# Changing a nanobody against a DUF3343 domain-containing protein

The target, a DUF3343 domain-containing protein from Eubacteriales: MRRVMIVCRSQTEALRCARLLQGAGIRGVLRKPPRDKRDNSCAWGVRIQSGDLSEAQRRMSEKNFAPARVYEFDDPDEGGQK

The starting nanobody, numbered sequentially along its chain: QVQLQESGGGLVQAGGSLRLSCAASRSSDEIIAMNWYRQPPGMQRELVATIDDRGKTYYADSVKGRFTISRDRARNTVYLQMNSLKPEDTGVYYCNAFVRDRATGEAIFYWGQGTQVTVSS

Computed backbone of the complex, before any changes:
């Protein structure tokens, strides 16, 4: 399944991101991104479905939220849960 | 890498109209959405309108019914038609594109330099 990781600078920032996306009807799952996708040790991500990316960018733009990184990846083993 | 060039700003009397254009350079990368922001004097930049890759649009409440965002895919250009302009619409208008790099999978915001819109009473 194609997914997007919205990398935030801390767990607190990722929680804020997940909440603003939830307000727009976008389900986000908190995940620790791989080491090569972190700018610092405190980084956390919000994982969303790839099809939600355009609305997620609109919502982040509306709320003046600037993520550290946004990247798409393929998650073939993920059945939709931890 | 996507370069954005805005045009169409200027001075207009209240009640008038302007059409802003934002031309995006050609790229093999995927443009996920094009946005217009504005920054009124002494205020934070705010989102005005969005058009995504499927043509779905969004408008800030303050501009609904007066502003229309549209896209010419052949020219790789987005427009903001601004009607019934008010002094409160004064500000620097920025084009913004959210673009996914097909080689790396990373998505990046690209910004234009801005164009001044001044609405006099």
């Amino acid at each position: 399944m194609r997914r997007v990781m919205i990398v935030c600078r801390s767990q607190t920032e990722a929680l804020r991101c997940a909440r603003l996306l939830q307000g727009a009807g976008i389900r986000g799952v908190l995940r620790k991104p791989p080491r090569d996708k972190r700018d610092n040790s405190c980084a956390w991500g919000v994982r969303i479905q790839s099809g939600d990316l355009s609305e997620a960018q609109r919502r982040m733009s509306e709320k003046n939220f600037a993520p550290a990184r946004v990247y798409e990846f393929d998650d073939p083993d993920e059945g939709g849960q931890k | 890498q996507v370069q954005l060039q805005e045009s169409g700003g200027g001075l207009v009397q209240a009640g008038g109209s302007l059409r802003l254009s934002c031309a995006a350079s050609r790229s093999s990368d995927e443009i996920i959405a094009m946005n217009w922001y504005r920054q009124p004097p002494g205020m934070q930049r705010e989102l005005v309108a969005t058009i995504d890759d499927r043509g779905k649009t969004y408008y800030a409440d303050s501009v609904k019914g007066r502003f229309t965002i549209s896209r010419d895919r052949a020219r790789n250009t987005v427009y903001l038609q601004m009607n019934s302009l008010k002094p409160e619409d004064t500000g620097v208008y920025y084009c913004n594109a959210f673009v996914r790099d097909r080689a790396t999978g990373e998505a990046i915001f690209y910004w234009g330099q801005g164009t001044q819109v001044t609405v006099s009473s």

All structures and outcomes here come from computed predictions, and no affinity was measured.

## Trial 1: Y58->W

The binder's Y58, in CDR2, lay against target helix residue R58 and hydrogen-bonded to target E62. With Y58->W, computed binding went up, and the change was kept. Tryptophan gave up the hydrogen bond but rested on both residues, so its broader ring probably covered their long side chains better.

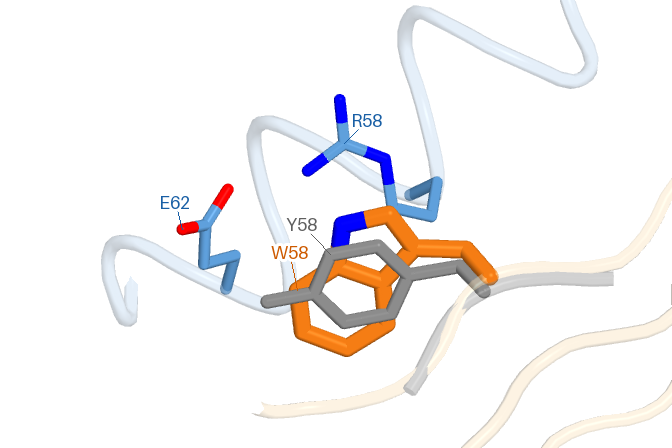
Y58->W beside target R58 and E62, with the old side chain gray, the new one orange and target residues blue. Throughout, dashed lines are the polar contacts of just the one model drawn; only those that persist from model to model count as bonds in the text.

## Trial 2: A107->Y

In CDR3, A107 touched target strand residue V70 and shared a backbone hydrogen bond with it. A107->Y was predicted to stabilize the complex greatly and was carried forward. Tyrosine preserved those contacts, reached target L53, Y71 and E72, and hydrogen-bonded to E72. Binder I32 and F98 each lost a contact, but the ring apparently filled a partly hydrophobic space between helix and strand.

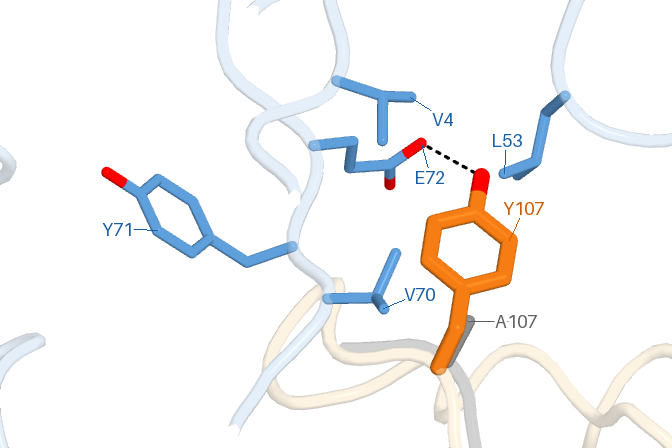
A107->Y among target V4, L53, V70, Y71 and E72.

## Trial 3: E106->W

CDR3's E106 formed salt bridges with target K37 and R69. Predicted affinity decreased with E106->W, which was dropped. Tryptophan lay against both residues and target Y71, while binder R100 lost its packing against target E72. Ring contact was probably poor compensation for the lost charge pairs.

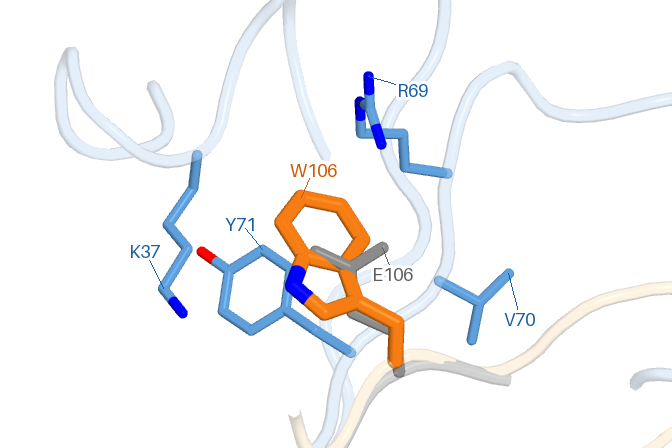
E106->W near target K37, R69, V70 and Y71.

## Trial 4: Y107->I

The binder's Y107 contacted target L53, V70, Y71 and E72. Y107->I was far inferior by the score and was discarded. The model could not place this variant reliably. A shorter, branched side chain may have been unable to substitute for the flat ring.

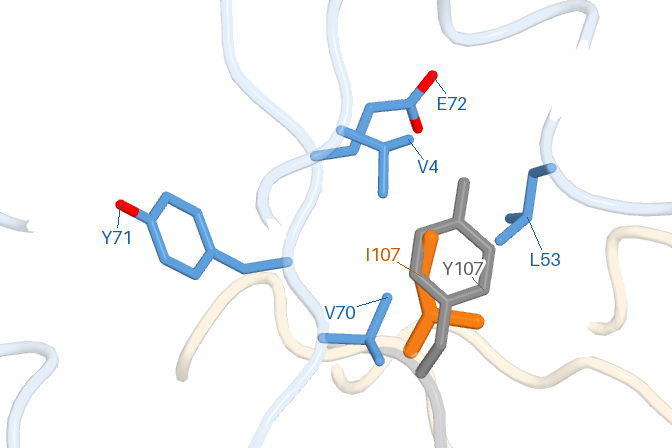
Y107->I with target V4, L53, V70, Y71 and E72.

## Trial 5: G105->F

G105, in CDR3, made a backbone hydrogen bond with target E72. The predicted effect of G105->F was roughly neutral, so glycine stayed. The bond survived and the ring added no contact, suggesting that this position worked through its backbone.

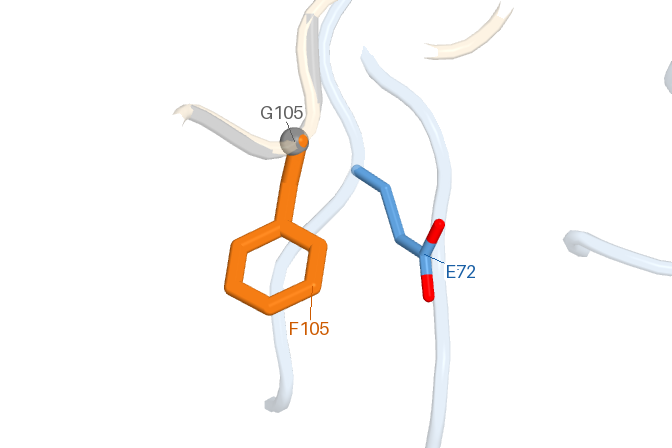
G105->F beside target E72.

## Trial 6: F98->Q

CDR3's F98 rested on target helix residues L53 and Q57. Computed binding went down sharply with F98->Q, and phenylalanine was retained. The nanobody adopted a different pose, with glutamine touching target S54 and hydrogen-bonding to the backbone of target G51. The ring had probably helped anchor the original arrangement.

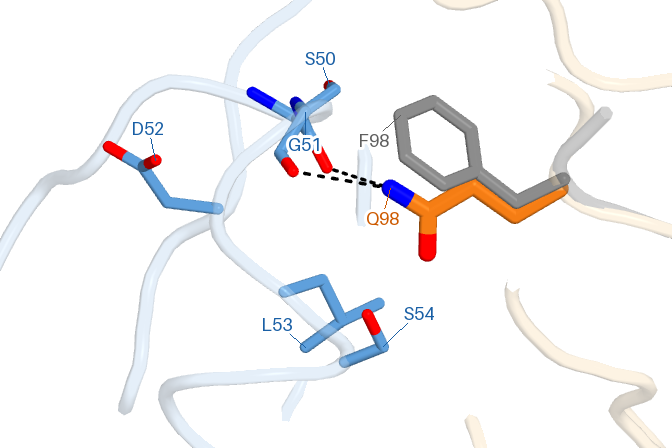
F98->Q near target G51, L53 and S54, with the earlier binder overlaid on the variant's pose.

## Trial 7: Y107->F

Besides its ring and backbone contacts, binder Y107 had a side-chain hydrogen bond to target E72. Y107->F left predicted affinity about level and was not adopted. Phenylalanine lost only that bond, which implied that the ring mattered much more than the hydroxyl.

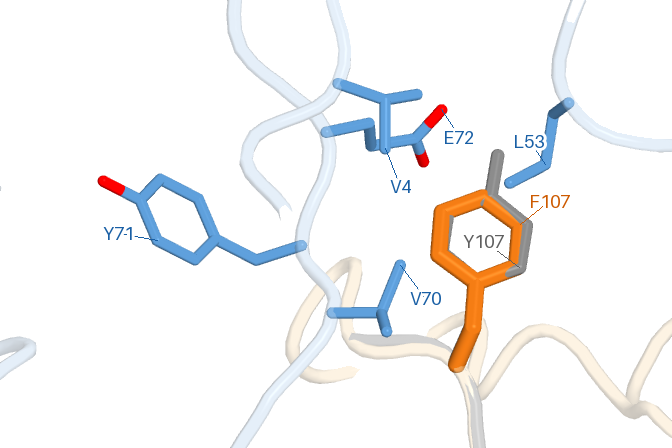
Y107->F among target V4, L53, V70, Y71 and E72.

## Trial 8: D52->Y/Y107->S

D52, in CDR2, hydrogen-bonded to target S54, while binder Y107 spanned the target's helix and strand. D52->Y/Y107->S was predicted to destabilize the complex severely and was rejected. The pose shifted, bringing the new tyrosine to target S61, N64 and the F65 backbone. Serine held only target V70. Losing the ring was a plausible cause, though the two changes could not be separated.

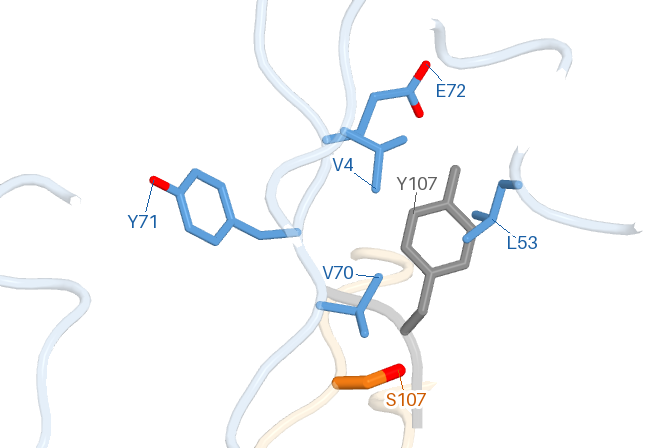
The Y107->S change with target V4, L53, V70, Y71 and E72.

## Trial 9: N35->T

In CDR1, N35 hydrogen-bonded to target Q57. N35->T had a strongly negative predicted effect and was set aside. Threonine hardly reached Q57. Despite some new CDR3 contacts, binder A33 lost Q57 and binder D52 lost its bond to target S54. Asparagine's reach and amide group probably suited Q57 better.

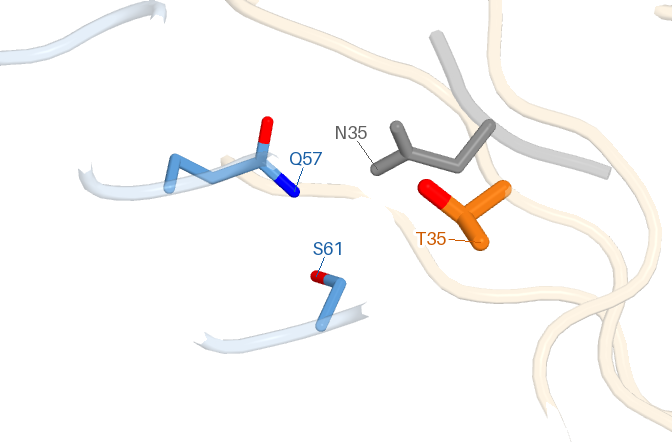
N35->T near target Q57 and S61.

## Trial 10: F98->N

The binder's F98 still lay on target L53 and Q57. Predicted affinity decreased steeply with F98->N, so the best design so far stood. No dependable pose emerged. Like glutamine, asparagine presumably lacked the nonpolar surface this spot favored.

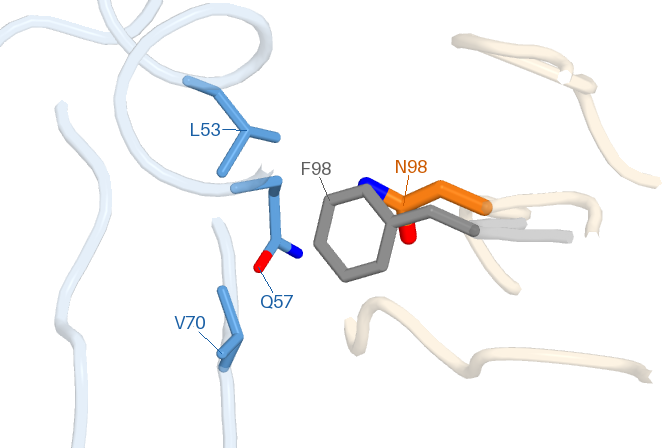
F98->N with target L53, Q57 and V70.

## Trial 11: W58->Q/G105->N

Binder W58 covered target R58 and E62, and binder G105 bonded to the target E72 backbone. By the score, W58->Q/G105->N was far inferior, and neither change was kept. Glutamine touched only R58, while asparagine preserved the backbone bond. Binder D52 and K56 gained salt bridges, but K56 also neared the like-charged target R58, and CDR3 lost some packing. Position 105 had tolerated phenylalanine, making the lost tryptophan the likelier, though unproven, cause.

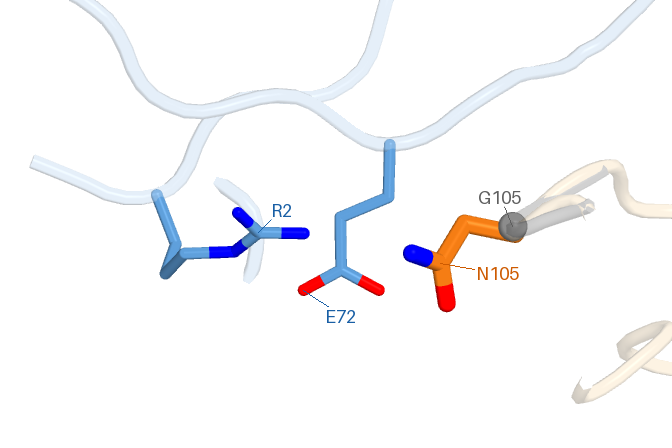
The G105->N change near target R2 and E72.

## Trial 12: I108->D/F109->W

In CDR3, I108 had no consistent target contact, and F109 only grazed target Q57 and S61. Predicted affinity increased with I108->D/F109->W, and both changes joined the best design so far. Tryptophan hydrogen-bonded to Q57 and lay against it and target M60 and P67. Binder E106 gained packing with target R69 and Y71, while the aspartate made no lasting contact. The larger ring and its NH group offered a likely explanation, although neither change was tried alone.

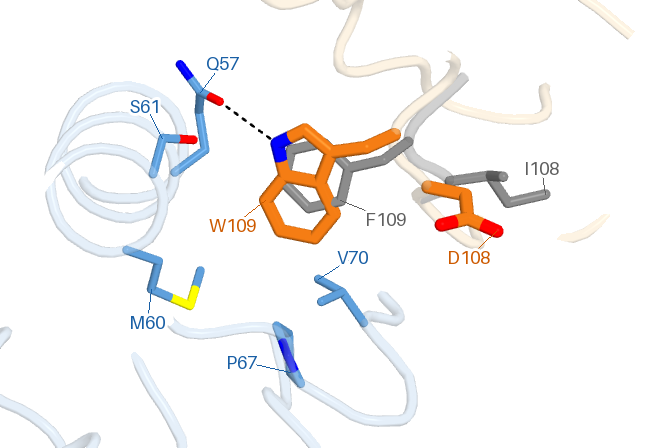
I108->D/F109->W near target Q57, M60, S61, P67 and V70.

## Trial 13: F98->S/R100->Y

Binder F98 touched target L53 and Q57. CDR3's R100 formed a salt bridge with target E72, close to the like-charged target R2. With F98->S/R100->Y, computed binding went down a long way, and the pair was discarded. The pose was uncertain. Earlier results at position 98 suggested that serine could account for this, leaving the role of R100 unresolved.

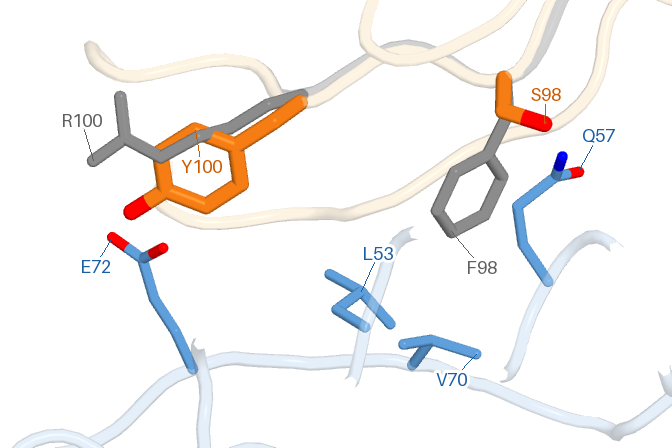
F98->S/R100->Y overlaid on the earlier design's pose, with target L53, Q57, V70 and E72.

## Trial 14: R54->L/F98->W

The binder's R54, in CDR2, had no persistent target contact, whereas its F98 met target L53 and Q57. The predicted effect of R54->L/F98->W was strongly negative, and neither was retained. Leucine also stayed out of steady contact. Tryptophan touched target Q57 and V70 but missed L53, and binder A33 and W109 lost interactions with Q57. The larger ring may have crowded its neighbors, though a contribution from leucine could not be excluded.

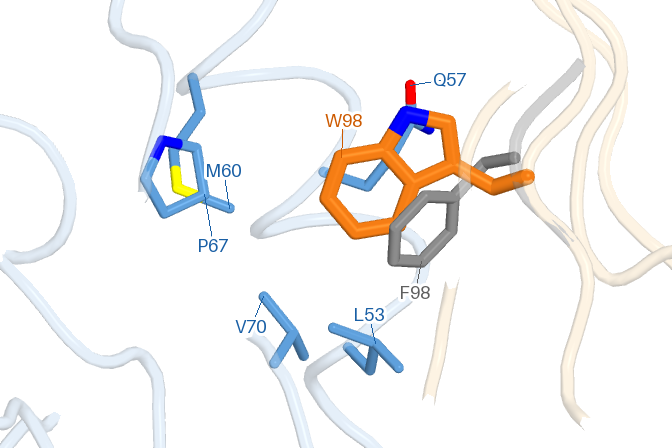
The F98->W change among target L53, Q57, M60, P67 and V70.

## Trial 15: F98->N

F98->N again replaced the binder ring lying on target L53 and Q57, now with D108 and W109 present. It was predicted to destabilize the complex greatly and was dropped. The pose was once more unreliable, so W109 apparently could not make up for the missing phenylalanine.

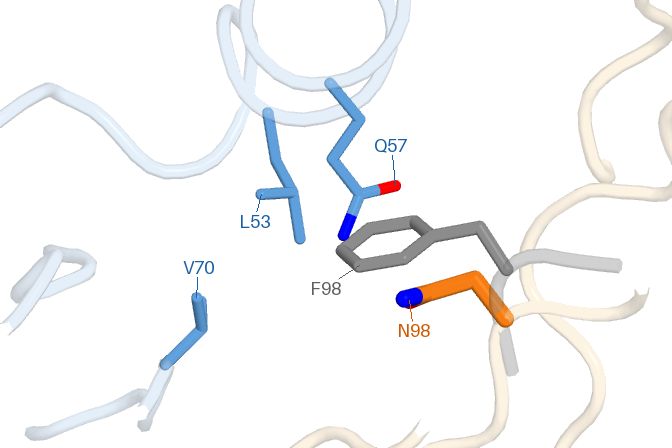
F98->N beside target L53, Q57 and V70.

## Trial 16: F98->T

F98->T put a small, branched residue in place of the same binder contact with target L53 and Q57. Predicted affinity decreased markedly, and F98 remained. The model found no convincing placement, probably because threonine offered too little nonpolar surface.

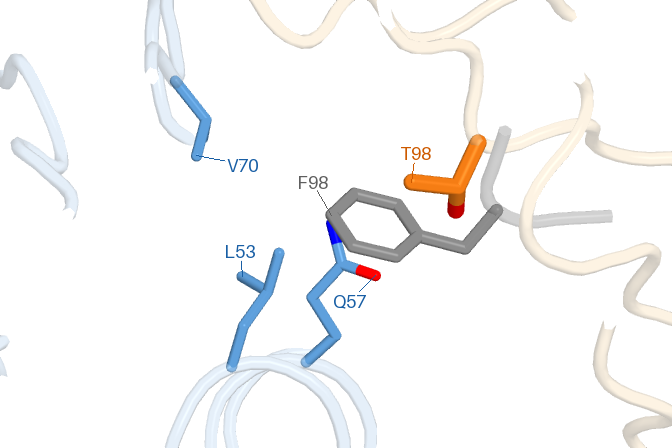
F98->T with target L53, Q57 and V70.

## Trial 17: A33->L

A33, in CDR1, sat against target Q57. A33->L proved far inferior by the score and was rejected. Leucine touched target Q57 and R58, but binder N35, R45 and D52 lost their hydrogen bonds to target Q57, N64 and S54, respectively. The extra bulk probably kept the nanobody from seating closely on the helix.

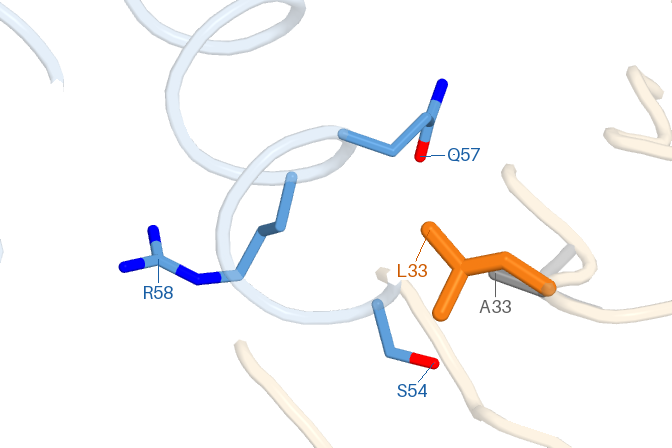
A33->L near target S54, Q57 and R58.

## Trial 18: N35->S/W58->Y

Binder N35 hydrogen-bonded to target Q57, and binder W58 lay across target R58 and E62. Computed binding went down with N35->S/W58->Y, so neither was kept. Tyrosine touched both residues and restored the hydrogen bond to E62, but serine scarcely met Q57. Binder A33 and W109 also lost interactions with Q57, and binder R45 its bond to target N64. Earlier trials suggested that both changes could have contributed.

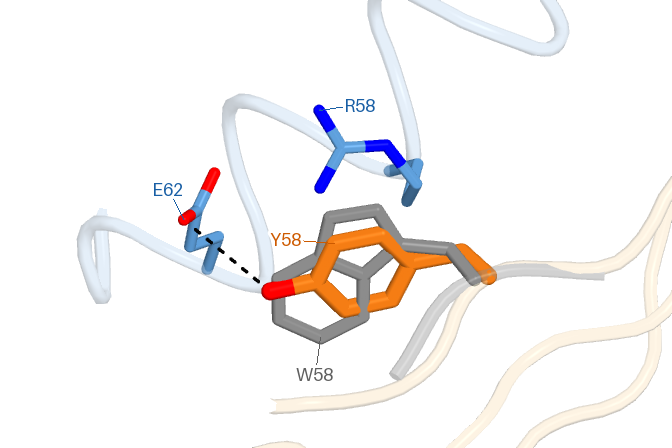
The W58->Y change beside target R58 and E62.

## The final design and what the target favors

The best design overall came from trial 12 and carried Y58->W/A107->Y/I108->D/F109->W. It was far superior to the start by the score, with a confidently predicted interface.

Its sequence: QVQLQESGGGLVQAGGSLRLSCAASRSSDEIIAMNWYRQPPGMQRELVATIDDRGKTWYADSVKGRFTISRDRARNTVYLQMNSLKPEDTGVYYCNAFVRDRATGEYDWYWGQGTQVTVSS

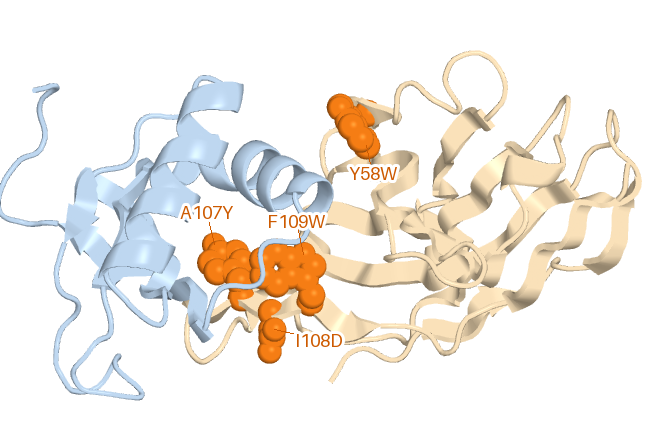
The final complex, with the target pale blue, the binder pale orange and side chains that differ from the start as orange spheres.

The predictions favor well-fitted aromatic rings on the binder: phenylalanine at 98 against target L53 and Q57, tyrosine or phenylalanine at 107 between target L53 and the V70 to E72 strand, and tryptophan at 58 over target R58 and E62. Tryptophan at 109, reaching target Q57, M60 and P67, also appears favorable, though it was tested only with D108.

Around target Q57, they favor a small binder residue at 33 and the hydrogen-bonding asparagine at 35. Along the strand, they favor an acidic residue at binder 106, facing target K37 and R69. Binder positions 105 and 107 supply backbone hydrogen bonds, and a ring at 105 adds nothing evident.

The predictions argue against polar replacements for binder F98, and probably against enlarging it. They also disfavor removing the ring at 107, adding bulk at 33, shortening the reach of N35, or trading the charge at 106 for a ring.